Designing a minibinder against PulF

The binder covers a surface built around an exposed, valine-rich strand of the target. Two helices flank the strand, one largely nonpolar where the binder meets it and the other rich in charges, and a glycine-containing loop lies nearby. The target is PulF, a type II secretory pathway component from Rhodobacterales, or possibly one domain of it.

Target sequence: MTEEKKPKRPQQVFTLVIEVGRCAGDGLPKGATGAALMCYASGVDEAEAVRETVALLKTADMAPLDVSGYGTLEERLANGDEIDAEERALMQRALAENSVVVAQVTPFYD

Starting binder, 67 residues: RRIDLRGRSLSEIIRILREIAEEEGWEFIMILRPEEDEDDDREVLYIEIILRGPNGEEIDVRIRRLN

In silico complex, binder last:
């Protein structure tokens, strides 16, 4: 008997920008009021990628406040984005390891 | 190059590595994933921090933290 599982859908890698506030232990620079994190995350759809990213950031003692979705690799290429080999490798790592890759951290200062 | 991170909290490690990246103009990349929920009922957070310089310099720090 095959185990009951959801229908298989291919996972895709999504590009997300997540705004975080401050939490004790978040590792952000002193004086920063928060940060924007550019992330790559896998999921069968964007909602799953977002849920998993938010959960992992919370586990890492961060405070996600807002999420902006920028689409899959394919959608970004169709939109004319230039994605170099290093960025593609990070996206592939997110997909292959089912991990969240934070590729850029931009702190905010008020 | 060698950085001694033993005995430091996760937040301190992140801050130190970010400061180095900012000072040197290096990329800061952080990789997060959940690891095993086998017999312990506790989640383990895997964290990898990679600093990459423009001339091929690389520092790769791997941390496993119990929740």
């Amino acid at each position: 008997m095959t185990e009951e599982k959801k229908p298989k859908r291919p996972q895709q890698v999504f590009t997300l920008v997540i705004e975080v506030g401050r939490c004790a232990g978040d590792g952000l620079p002193k004086g920063a009021t928060g940060a924007a994190l550019m992330c790559y995350a896998s999921g069968v759809d964007e909602a799953e990628a977002v849920r998993e990213t938010v959960a992992l950031l919370k586990t890492a003692d961060m405070a996600p406040l807002d999420v902006s979705g920028y689409g899959t690799l394919e959608e970004r290429l169709a939109n004319g984005d230039e994605i170099d080999a290093e960025e593609r490798a990070l996206m592939q790592r997110a997909l292959a390891e089912n991990s969240v890759v934070v590729a850029q951290v931009t702190p905010f200062y008020d | 190059r060698r950085i001694d991170l033993r005995g430091r909290s996760l937040s301190e490690i992140i801050r130190i590595l970010r400061e180095i990246a900012e000072e040197e103009g290096w990329e800061f990349i952080m990789i997060l994933r959940p690891e095993e929920d086998e017999d312990d009922d506790r989640e383990v957070l895997y964290i990898e921090i990679i600093l990459r310089g423009p001339n091929g310099e690389e520092i790769d720090v791997r941390i496993r933290r119990l929740n």

The binder's first strand pairs with the target's strand through backbone hydrogen bonds to target V100 and V102, while its helix rests against the loop. All structures and binding effects here, however plausible, are computed rather than measured. Every mutation is made in the binder, starting from the working design, the best one so far.

1. The first design combines S11Q and M30Y. Helix residue S11 touches target G25, while M30, in the first strand, lies against target V102 and shares a backbone hydrogen bond with it. Predicted binding drops sharply. Y30 keeps both interactions and reaches target M62, but binder F28 loses target V105. The ring may disturb the fit along the strand, though Q11 could also contribute.

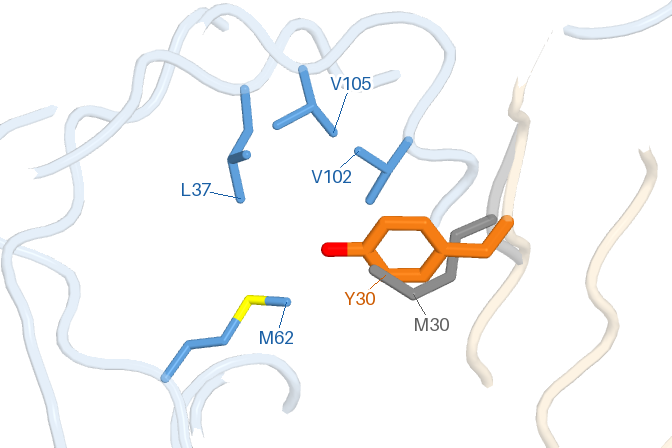
M30Y near target M62, V102 and V105, with the old side chain gray, the new one orange and target residues blue. These views use one predicted model apiece and draw its polar contacts as dashes; only those that persist from model to model count as bonds in the text.

2. I47V shortens a second-strand residue that has no steady contact with the target. Upon this mutation, the complex is predicted to form more readily, and V47 enters the working design. Valine makes no steady contact either, so the interface does not explain the gain. An effect on the binder's own packing is possible.

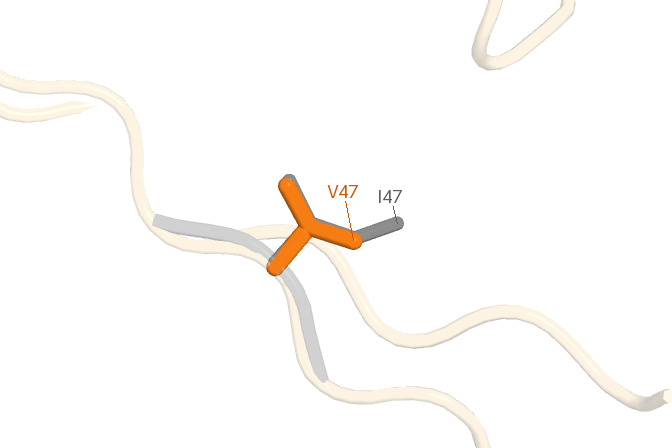
I47V, with no target residue close enough to be drawn.

3. Next come R33M and E48D. First-strand R33 forms a salt bridge with target E97 and sits near target R93, which is the salt-bridge partner of second-strand E48. All told, the variant is expected to bind much more weakly. M33 still touches target S99 but gives up the bridge, while D48 keeps its own. The lost charge pair is the likelier cause, although the shorter acid may also fit less well.

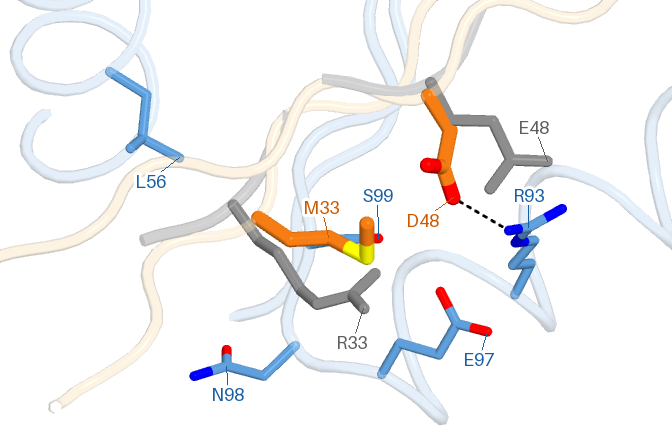
R33M and E48D near target R93, E97 and S99.

4. E27R reverses a first-strand charge close to the like-charged target E86, and E48G removes the side chain paired with target R93. In the model, this design underperforms the working design. R27 forms a salt bridge with E86, but G48 has no steady contact. The new bridge apparently cannot make up for the old one, and glycine may also loosen the strand.

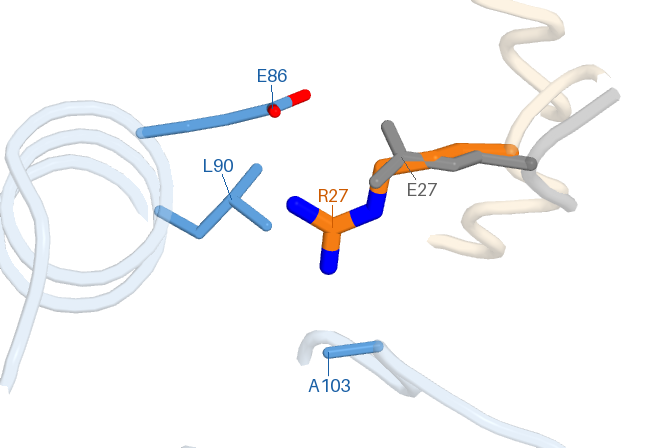
E27R near target E86, L90 and A103.

5. S11T changes the residue touching target G25, and R52H replaces a second-strand arginine that pairs with target E86. The computed outcome is negative for binding. T11 gains a hydrogen bond to the G25 backbone and touches target D26, whereas H52 only grazes E86. Histidine is shorter and mostly neutral, so the missing salt bridge plausibly accounts for the decline.

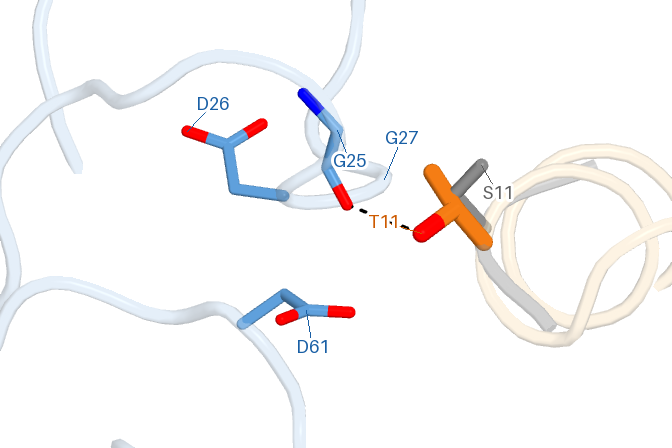
S11T near target G25, D26 and G27.

6. E27T removes the acid near target E86, while I31V trims a first-strand residue lying against target R93 and V101. Set against the working design, this is a roughly equivalent binder by prediction, and neither mutation is kept. V31 preserves both contacts and T27 makes no steady ones, suggesting that a smaller branched side chain suffices at 31.

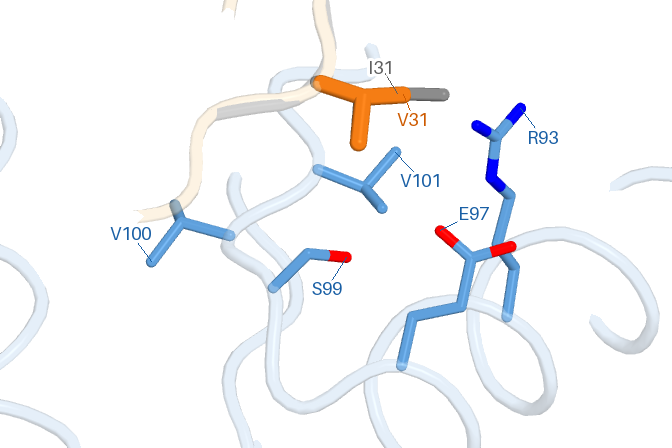
I31V near target R93, V100 and V101.

7. R18E and R65E reverse two charges. Helix residue R18 touches target V105, and R65, in the third strand, bonds to the backbone of target T59 and pairs with target D61. Predicted binding moves downward. E18 touches target P29 instead, and E65 loses both partners. An acid is a poor match for D61 or a backbone carbonyl, so position 65 is a reasonable suspect.

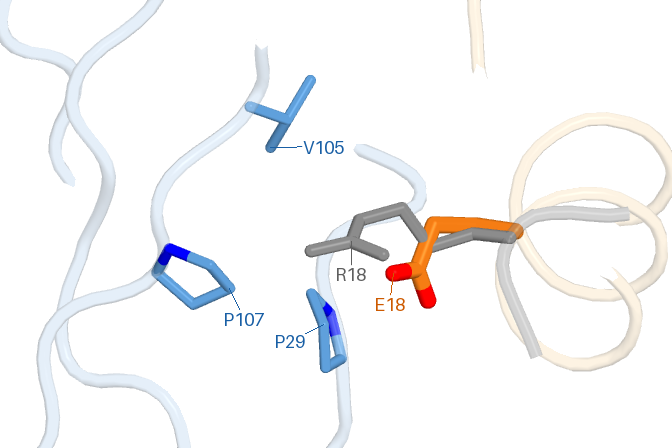
R18E near target P29, V105 and P107.

8. L45M alters a second-strand residue resting on target T59 and A60, and R65I replaces the arginine that engages target T59 and D61. With these mutations, the modelled complex forms far less readily. M45 extends to target L56, but I65 makes no steady contact and binder I14 loses target G27. The loss of the arginine's polar bonds may again matter, though methionine's share is unknown.

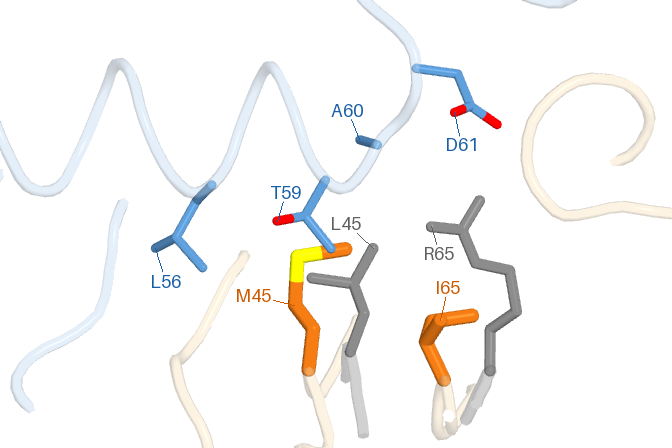
L45M and R65I near target L56, T59, A60 and D61.

9. E48R, on its own, reverses the charge paired with target R93. The resulting variant is predicted to bind much more weakly, and the model cannot place it reliably on the target. Repulsion between the two arginines is the natural inference, consistent with the setbacks in both earlier designs that changed E48.

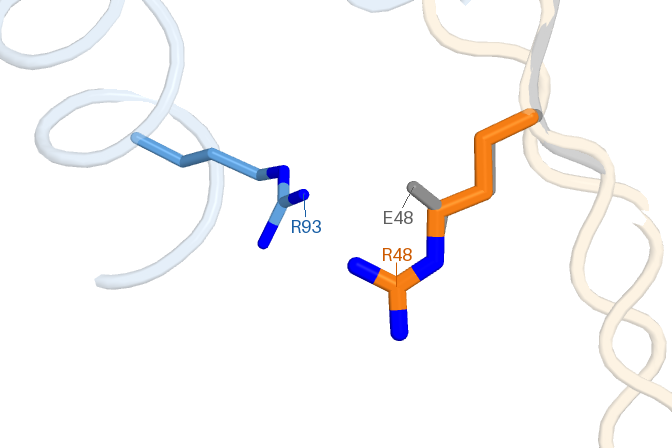
E48R near target R93.

10. R18L replaces the arginine touching target V105, and N67Q lengthens the last residue, which only brushes target T59. The pair is computed to outperform the working design, and both are carried forward. L18 contacts target L28, P29 and V105, while Q67 settles against T59. Leucine probably suits this nonpolar patch better than a charged residue, though either mutation could supply the gain.

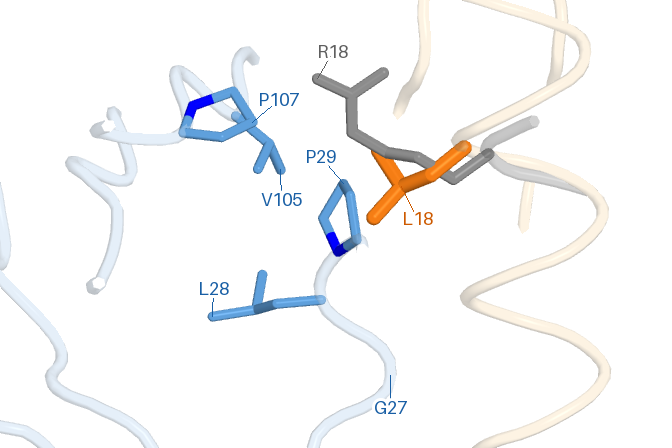
R18L near target L28, P29 and V105.

11. E27D shortens the acid near target E86, and M30H changes the residue paired with target V102. The computed outcome is strongly negative for binding, with no dependable arrangement of the complex. Both rings tried at position 30 have now appeared in much poorer designs, hinting that flexible, nonpolar methionine fits better, although neither was tested alone.

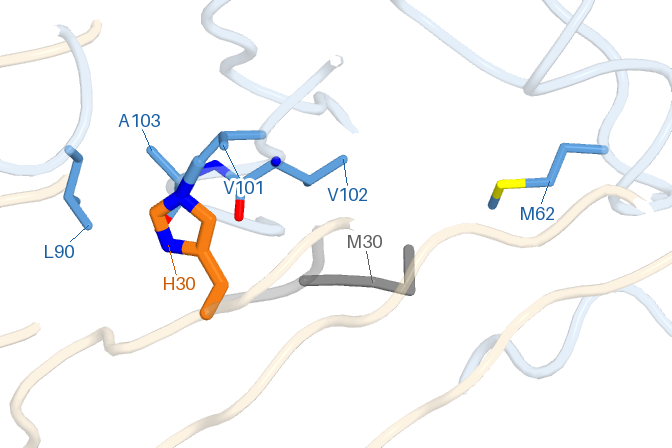
M30H near target M62, V101 and V102.

12. R15Y replaces a helix residue that touches target G27, bonds to the backbone of target L28 and sits near target R22. F28N replaces the first-strand ring lying on target V105. This variant is predicted to be a far weaker binder than the working design. Y15 touches target P29, N28 merely skims target V102 and A103, and binder L18 loses target L28. Thinner nonpolar contact around V105 is a likely cause.

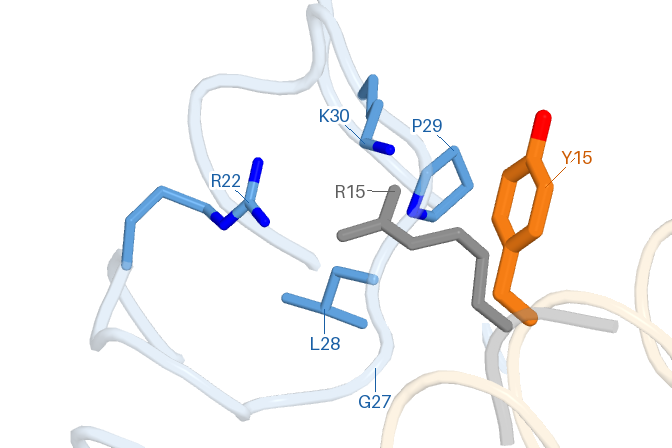
R15Y near target G27, L28 and P29.

13. R15T changes the same loop-facing arginine, and E27F replaces the acid near target E86. Predicted binding stays about level, so the working design stands. T15 hydrogen-bonds to the backbone of target G27, and F27 finds no steady partner. Arginine seems dispensable at 15, which shifts suspicion in the previous design toward F28N or the bulk of tyrosine.

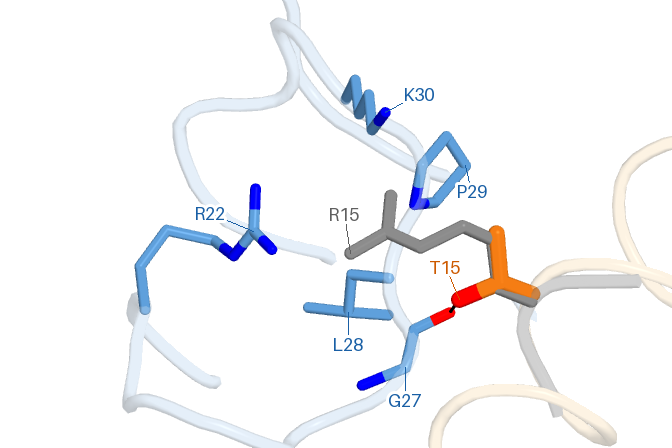
R15T near target R22, G27 and L28.

14. S11P, made alone, replaces the serine touching target G25. The modelled complex forms about as readily, and the mutation is not kept. P11 retains the contact, suggesting that the serine hydroxyl adds little. Proline is often tolerated this close to the start of a helix.

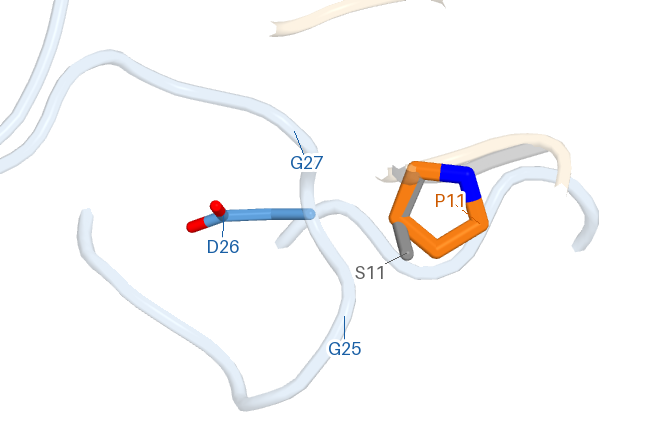
S11P near target G25, D26 and G27.

15. S11G removes the side chain facing target G25, and P34M replaces a first-strand proline touching target L56. All told, the variant is expected to bind more strongly, and it becomes the working design. G11 only skims the target loop, M34 keeps the L56 contact, and binder L10 now reaches target A60. Methionine may fit this nonpolar helix face better, or glycine may let the binder settle closer.

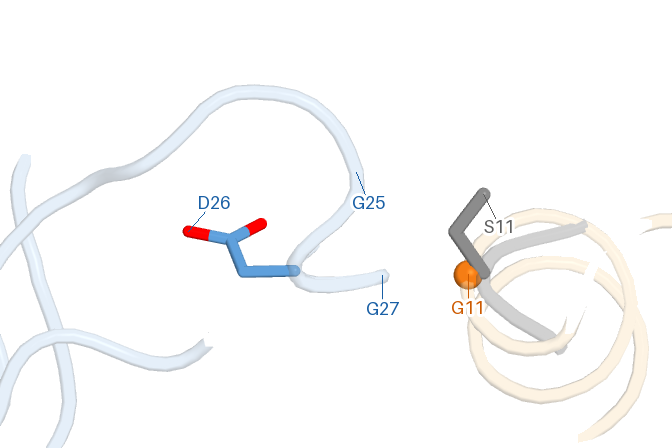
S11G near target G25, D26 and G27.

16. E27A removes the acid near target E86, and I29T puts a polar group in the first strand, against target L90. In the model, this performs like the working design and is not adopted. T29 still touches L90, A27 has no steady contact, and binder R15 loses its bond to target L28. Threonine's branched shape may be enough to stand in for isoleucine.

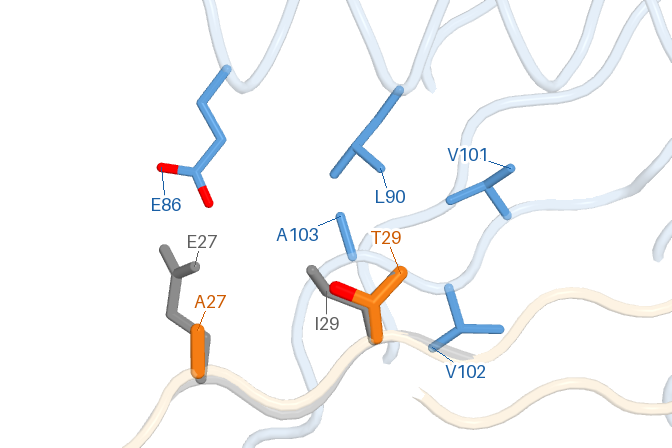
I29T and E27A near target E86, L90 and V101.

The best design overall is design 15, carrying S11G, R18L, P34M, I47V and N67Q. It is predicted to bind far better than the starting binder, with a confidently modelled interface.

Final sequence: RRIDLRGRSLGEIIRILLEIAEEEGWEFIMILRMEEDEDDDREVLYVEIILRGPNGEEIDVRIRRLQ

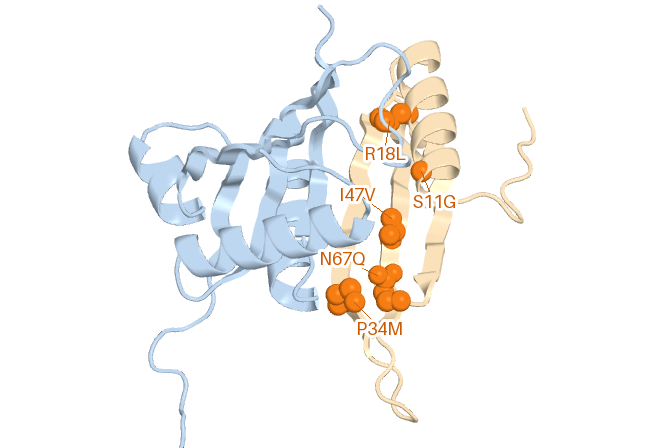
The final complex, with the target pale blue, the binder pale orange and side chains that differ from the start as orange spheres.

The predictions favor a binder whose strand pairs with target V100 and V102 through positions 32 and 30, surrounded by nonpolar side chains. These include methionine at 30, phenylalanine at 28 and leucine at 18 around target V105, and L10, L32, M34 and L45 along the target helix bearing L56 and A60. Glycine at 11, valine at 47 and glutamine at 67 complete the favored set.

They also favor keeping four salt bridges: binder E48 to target R93, R33 to target E97, R52 to target E86 and R65 to target D61. Positions 15, 27, 29 and 31 appear more forgiving, and removing the like charge at 27 brings no evident benefit. The clearest thing to avoid is arginine at 48. Rings at 30, a small polar residue at 28 and loss of the bridging arginines also look unfavorable, though that evidence comes from paired mutations.